# Interface mutations in a minibinder against the RCK C-terminal domain of BT_1229

The target was the RCK C-terminal domain of the uncharacterized transporter BT_1229 from Bacteroides thetaiotaomicron.

Target sequence: KEDIDWNAIDSELISQRIVVTRPELNGKKLGSLRLRNHYGINISRVYRSGVQLLATPELILQLGDRLTVVGEAAAIQNVEKVLGN

Starting binder sequence: SELESEEELNKKKQEIAQIVFDAMIEFLKENPHPTKKELHKAVKEKGKEADENSPYGFSTKSVKYIKVAVFAKMLPFVHRNGRDDLKYLLFN

Backbone model:
Amino acid sequence: KEDIDWNAIDSELISQRIVVTRPELNGKKLGSLRLRNHYGINISRVYRSGVQLLATPELILQLGDRLTVVGEAAAIQNVEKVLGN
Amino acid sequence: SELESEEELNKKKQEIAQIVFDAMIEFLKENPHPTKKELHKAVKEKGKEADENSPYGFSTKSVKYIKVAVFAKMLPFVHRNGRDDLKYLLFN
Repeated sequence: KEDIDWNAIDSELISQRIVVTRPELNGKKLGSLRLRNHYGINISRVYRSGVQLLATPELILQLGDRLTVVGEAAAIQNVEKVLGN
Repeated sequence: SELESEEELNKKKQEIAQIVFDAMIEFLKENPHPTKKELHKAVKEKGKEADENSPYGFSTKSVKYIKVAVFAKMLPFVHRNGRDDLKYLLFN
């Protein structure tokens, strides 16, 4: 087992809300976008019409969904392009 | 397949992230008003402990994923418990 020093990983994380505005995302499963693996972010919460939804891979996205995203700033900027901010 | 292997690895990373998150909740009960430095150090130390006690061999990329997942789990907790002070320490 490799002895990886967790202290050597000092990247600062931010949180940001991103709105789903790209029409092609409406009706797609959140997990199908593979955001965690492709962009190195994680989704903390989803808000829809004032209701908090769990950000499971099975969640079906709708236009207007507000995703609370956690990750490095550069990673969040990249994922904004996919989601349409 | 490559997709199945990736999915299995992600489940392992989420398992460890949950262990670290639970350990951080205990840390906050004992240290309710940490400094930013203390809070971030605790995440790293709990992550190292959970990683060392696990049967998995994670790469540096996987450790970064786990850290992101831990922070993402902590956001709803701090909100639900009225601890926006902790939110600022985690993300500022």

All structures and binding outcomes described here were computed, and none was measured experimentally.

1. The starting binder served as the first reference. Mutating K to Y at position 48, I to V at position 66 and K to W at position 67 gave a variant that ranked worse. Binder K48 and I66 had both rested against target W6, while K67 had hydrogen-bonded to the backbone of target I9 and touched target L13. The variant could not be placed reliably on the target, and the loss could not be assigned to any one mutation.

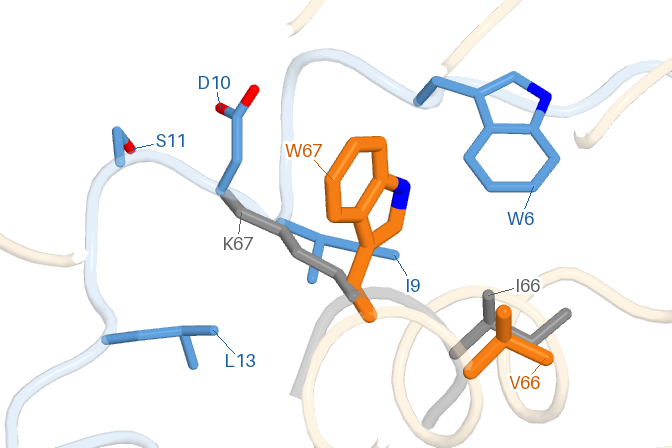
K to W at position 67 and I to V at position 66, with old side chains in gray, new ones in orange, and target W6, I9, D10, S11 and L13 in blue. Dashes in these pictures mark polar contacts in a single prediction; only those that persist from model to model count as bonds in the text.

2. With E to Y at position 6, K to I at position 44 and A to N at position 72, predicted affinity fell sharply. Binder E6 had hydrogen-bonded to target N37, K44 had formed a salt bridge with target D10, and A72 had sat against target N42, S44 and V70. No dependable pose emerged, so a lost charge pair and crowding at the target's strands remained only possible explanations.

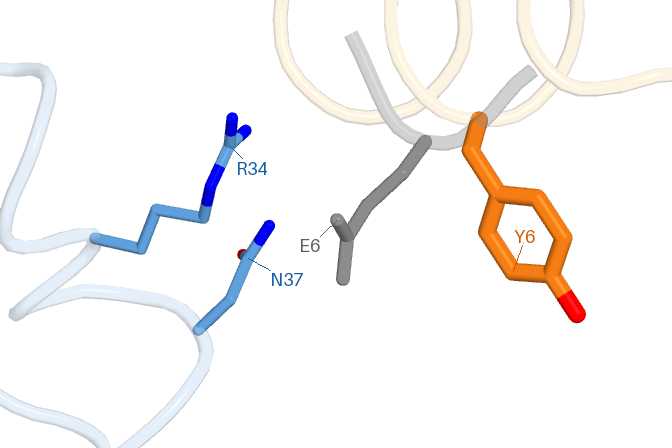
E to Y at position 6, superimposed on the reference pose beside target R34 and N37.

3. The single mutation D to V at position 51 scored far below the reference. On binder helix 2, D51 had formed a salt bridge with target K1 and had both touched and hydrogen-bonded to target W6. The variant's binding mode was uncertain, but a valine side chain offers neither charge nor hydrogen bonds, suggesting that the starting design relied on this polar anchorage.

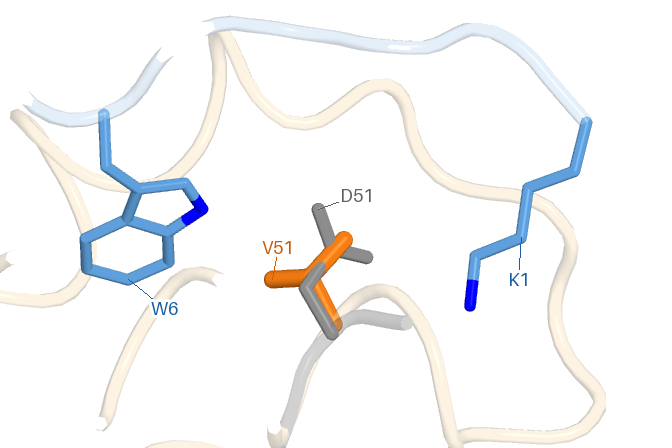
D to V at position 51, overlaid on the reference pose with target K1 and W6.

4. Combining K to M at position 48, D to R at position 51 and A to K at position 72 greatly reduced predicted binding. The original residues had met target K1 and W6 and the strand surface around target S44. Arginine may have been repelled by target K1, and lysine may have been too long for the space alanine occupied, but no trustworthy complex was available to check either idea.

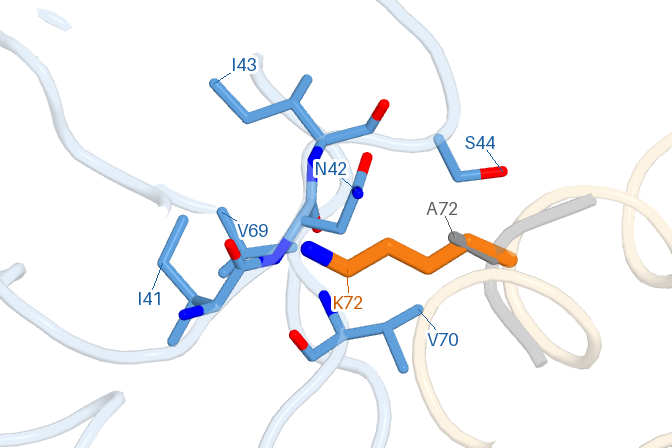
A to K at position 72, placed on the reference pose near target N42, S44 and V70.

5. Mutation of Q to D at position 14 ranked far better than the starting design. Q14, on binder helix 1, had only grazed target R36 and N42, whereas D14 formed a salt bridge with target R36. Binder N10 also came to rest against that arginine, while binder L3 lost its packing with target R34. Giving the positively charged R36 a carboxylate partner probably accounted for the gain. This variant became the reference.

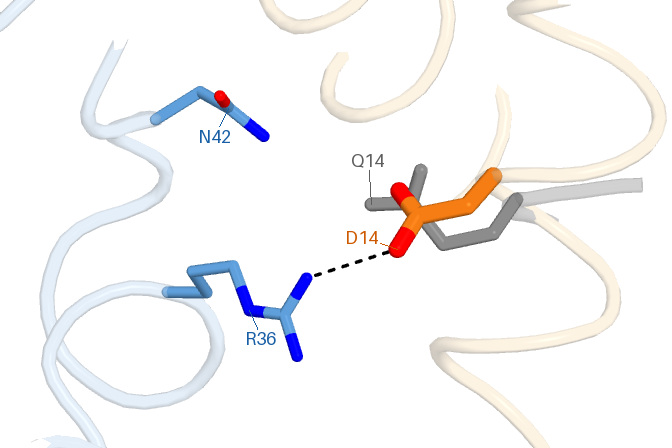
Q to D at position 14, with target R36 and N42.

6. Predicted affinity rose steeply with G to I at position 47. Lacking a side chain, G47 on binder helix 2 had scarcely reached target W6, but I47 packed against it. Binder K44 and T60 gained hydrogen bonds to the backbones of target W6 and D5, respectively, while binder D51 lost its hydrogen bonding to target K1 and W6. The isoleucine likely filled a hydrophobic gap beside the tryptophan, and replacing glycine may also have steadied the helix. The new reference carried both D14 and I47.

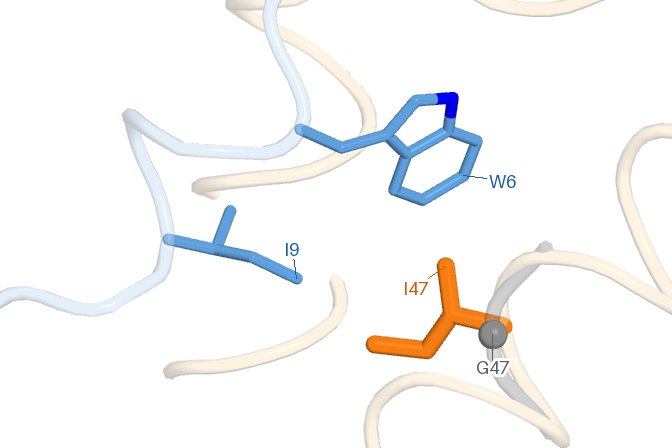
G to I at position 47, with target W6 and I9.

7. A variant bearing N to Y at position 10, Y to Q at position 65 and V to F at position 68 ranked far worse. Binder N10 and Y65 had both lain against target R36, and V68 had nestled among target L13, I41, N42 and V70. Phenylalanine could have overfilled that site, although without a credible pose this could not be distinguished from disruption around target R36.

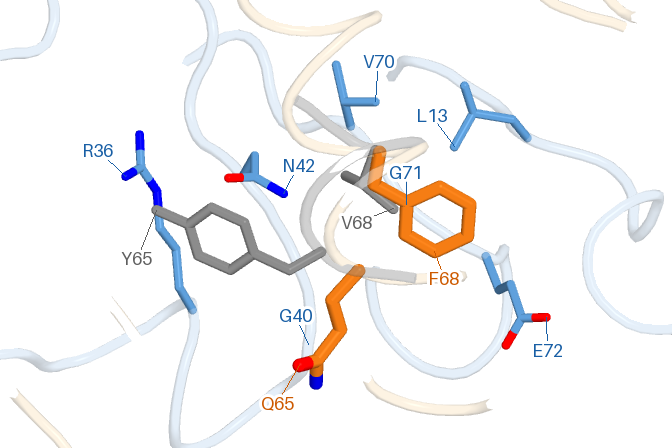
V to F at position 68 and Y to Q at position 65, near target L13, R36, N42 and V70.

8. Changing F to E at position 91 reduced predicted binding. From binder helix 4, F91 had covered target L13, I14, S15 and V70, whereas E91 merely brushed target S15. A few contacts shifted elsewhere, but the simplest reading was that this largely nonpolar patch suited an aromatic ring better than a carboxylate, which is costly to remove from water.

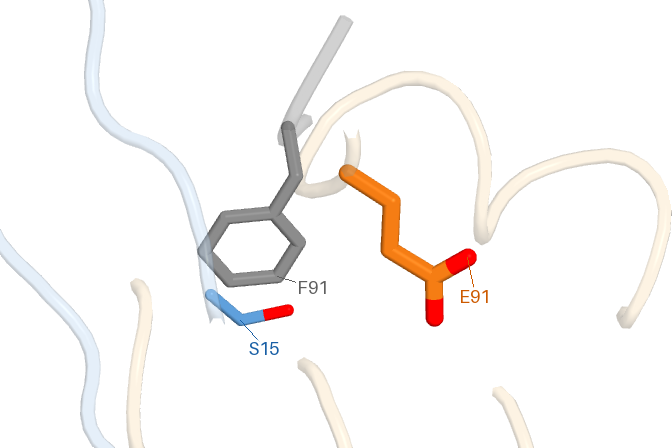
F to E at position 91 beside target S15, with the earlier binder overlaid on the variant's pose.

9. The mutation H to W at position 79 scored about level with the reference and was not kept. H79, on binder helix 3, had made marginal contact with target R45, and the larger W79 packed against it. Aromatic rings often pair well with arginine, but here the added contact brought no evident benefit.

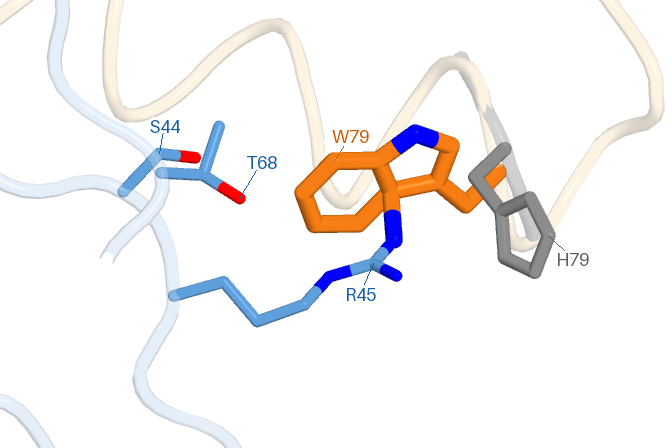
H to W at position 79, with target S44, R45 and T68.

10. Predicted binding was essentially unchanged by D to N at position 51, so the reference stood. N51 gave up the salt bridge to target K1 and only skimmed target W6, while binder K64 gained a salt bridge with target E72. The contrast with step 3 suggested that the charge at position 51 mattered less once binder I47 held target W6, though the milder substitution and the new contacts elsewhere may also have helped.

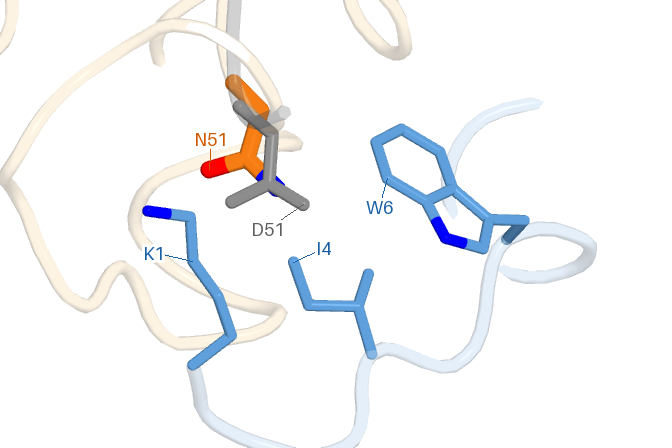
D to N at position 51, with target K1, I4 and W6.

11. With N to E at position 10, the design scored below the reference. Binder N10 had packed against target R36 and hydrogen-bonded to target N37. E10 instead formed salt bridges with target R34 and R36, and binder K13 took up hydrogen bonding to target N37. These apparently favorable contacts did not explain the decline; the shorter, neutral amide may simply have fitted better.

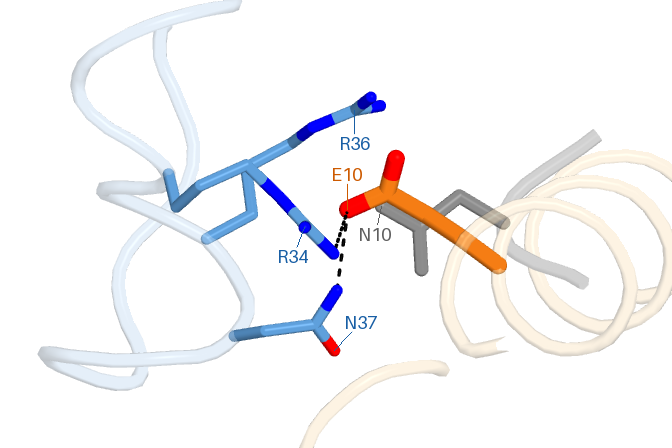
N to E at position 10, with target R34, R36 and N37.

12. Mutating D to M at position 51 left the ranking about the same, and the reference was retained. M51 could not pair with the charge of target K1, but it lay against target I4 and W6. Nonpolar contact thus appeared to be an adequate substitute for the salt bridge in a binder that already carried I47.

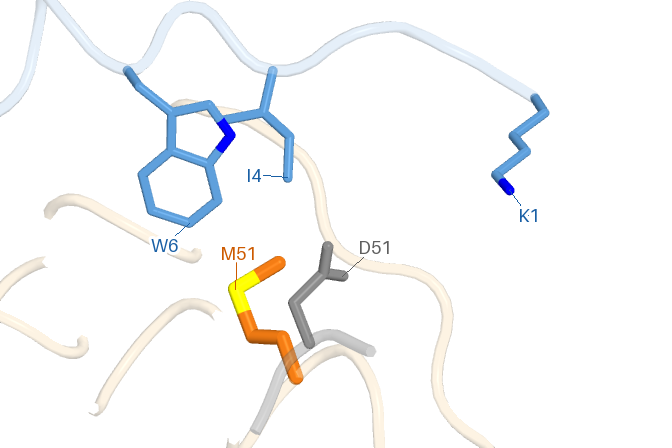
D to M at position 51, with target K1, I4 and W6.

13. Together, K to I at position 13, D to V at position 51 and R to D at position 80 improved predicted binding. Binder K13 had hardly touched target N37, whereas I13 packed against target R36. V51 kept contact with target W6 but lost the salt bridge to target K1. On binder helix 3, R80 had lacked a steady partner, and D80 formed a salt bridge with target R45. The charge reversal and the new packing were both plausible contributors, but neither was tested alone. The valine that had been so costly in step 3 was now accommodated, perhaps because binder I47 secured target W6. All three mutations passed into the reference.

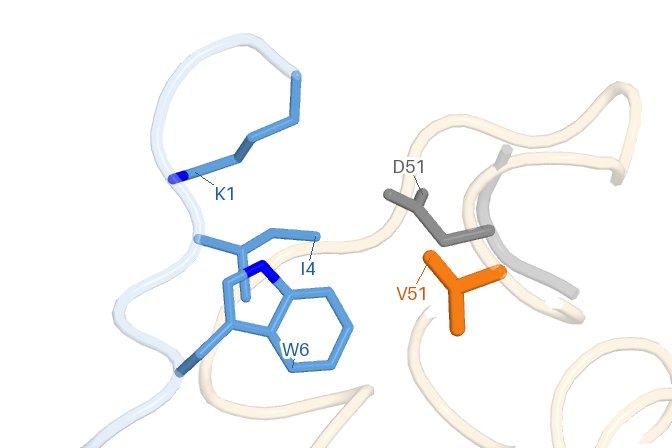
D to V at position 51, with target K1, I4 and W6.

14. The combination of L to A at position 3, A to S at position 69 and D to F at position 80 ranked worse. Binder A3 lost a faint contact with target R34, and S69, like the alanine before it, stayed at the fringe of target R36 and N42. F80 forfeited the salt bridge to target R45 and only grazed target Q52. That lost pairing seemed the likeliest cause, although this step did not isolate it.

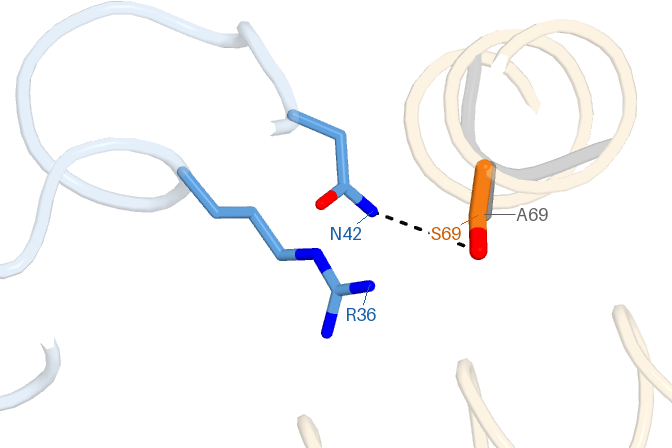
A to S at position 69, with target R36 and N42.

15. After A to L at position 69, P to I at position 76 and F to L at position 91, predicted affinity fell a long way. Binder A69 had sat just within reach of target R36 and N42, P76 had leaned on target R45, and F91 had covered the patch around target L13 and V70. The variant had no well-defined placement. Extra bulk at position 69, altered packing at 76 or loss of the ring at 91 could each have contributed.

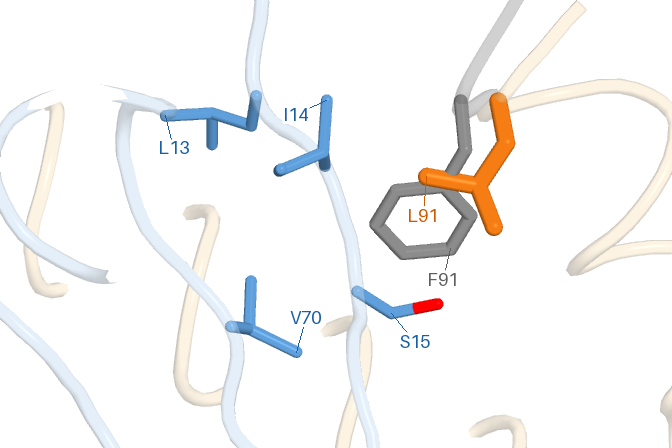
F to L at position 91, superimposed on the reference pose with target L13, I14, S15 and V70.

16. The mutation V to I at position 43 ranked alongside the reference and was not carried forward. Neither side chain at this site on binder helix 2 made steady contact with the target. Binder I47 and K64 lost their packing with target I9 and A8, respectively, which suggested that those contacts were of minor importance.

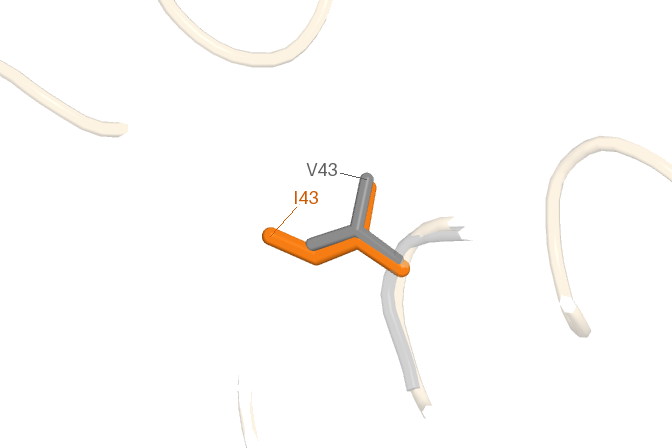
V to I at position 43, with no target residue near enough to be drawn.

17. Predicted affinity held steady with S to T at position 59, and the serine was retained. In this binder loop, both residues made only glancing contact with target I4. The extra methyl group apparently found no useful surface to cover.

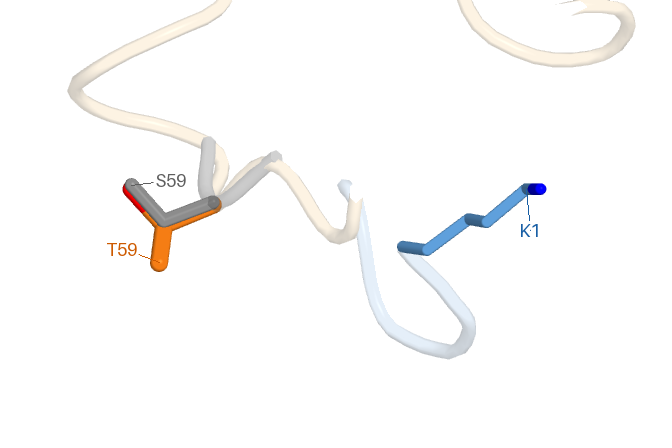
S to T at position 59, with target K1.

18. Changing F to W at position 71 gave about the same predicted binding and left the reference in place. Either ring on binder helix 3 packed against target L13, although the variant lost the hydrogen bond from the backbone of binder A72 to target S44 and the contact of binder K64 with target I9. The site seemed to accept a larger aromatic residue without rewarding it.

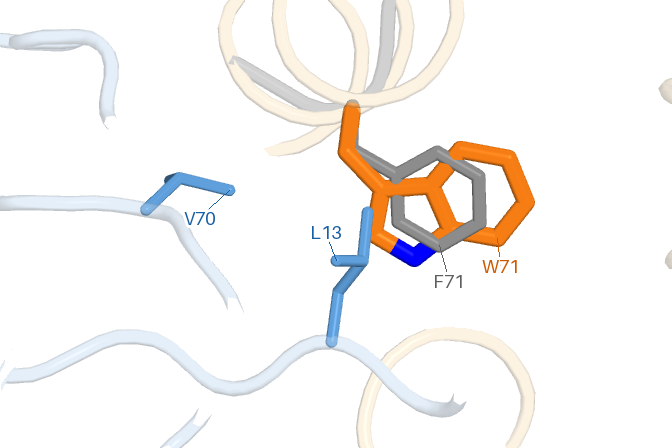
F to W at position 71, with target L13 and V70.

19. With Y to L at position 65, the variant scored on a par with the reference and was not adopted. Binder L65 lay against target R36 and G40 just as Y65 had. In this background, nonpolar bulk appeared sufficient, with no particular need for the tyrosine ring or hydroxyl.

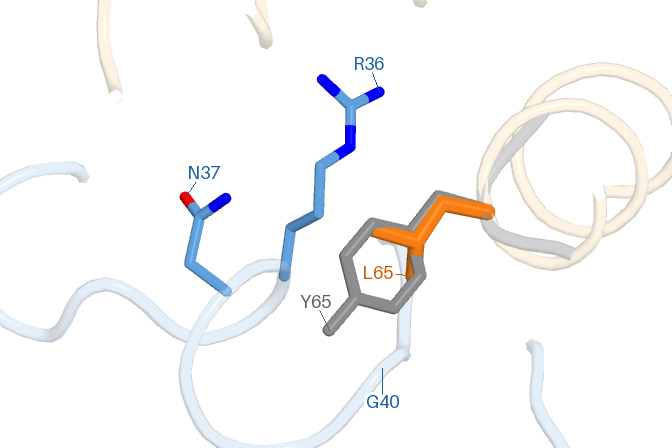
Y to L at position 65, with target R36, N37 and G40.

The best design overall was the reference established in step 13, which ranked far better than the start and had a confidently predicted interface. It carried K to I at position 13, Q to D at position 14, G to I at position 47, D to V at position 51 and R to D at position 80.

Final binder sequence: SELESEEELNKKIDEIAQIVFDAMIEFLKENPHPTKKELHKAVKEKIKEAVENSPYGFSTKSVKYIKVAVFAKMLPFVHDNGRDDLKYLLFN

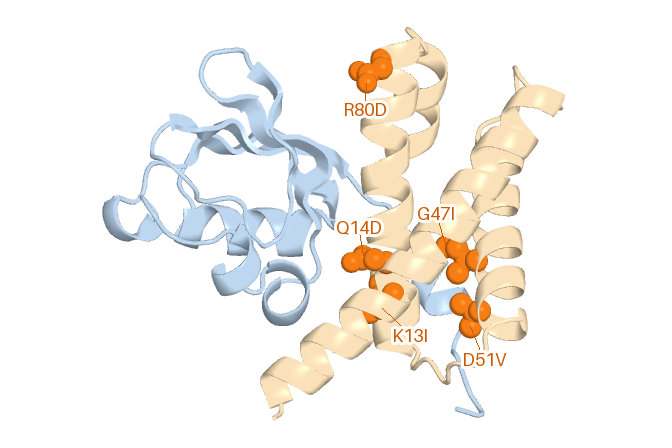
The whole final complex, with the target in pale blue, the binder in pale orange and the side chains that differ from the start as orange spheres.

The predictions favored nonpolar coverage of two target surfaces. Around target W6 and I9, this came from binder I47, V51 and V63 together with neighboring lysines, and isoleucine in place of glycine at position 47 gave a large gain on its own. Around target L13 and V70, it came from binder V68, F71, A72 and F91. Position 71 accepted either aromatic residue tried, and with I47 present, position 51 accepted acidic, neutral polar and hydrophobic side chains.

The predictions also favored well-placed acidic partners for the target's arginines. The clearest case was binder D14 against target R36, which was further flanked by binder I13 and by tyrosine or leucine at position 65. Support for binder D80 against target R45 came only from combined mutations. Binder K36, K44 and K64 supplied the opposite charge for target E12, D10 and E72, respectively, although none was tested alone.

The changes that the predictions disfavored were glutamate in place of binder F91 or N10, and valine in place of D51 in the otherwise unaltered start. Every variant that enlarged binder V68 or A72 also ranked far worse. Those variants all carried other mutations, but compact side chains remained the better-supported choice against the target's strands.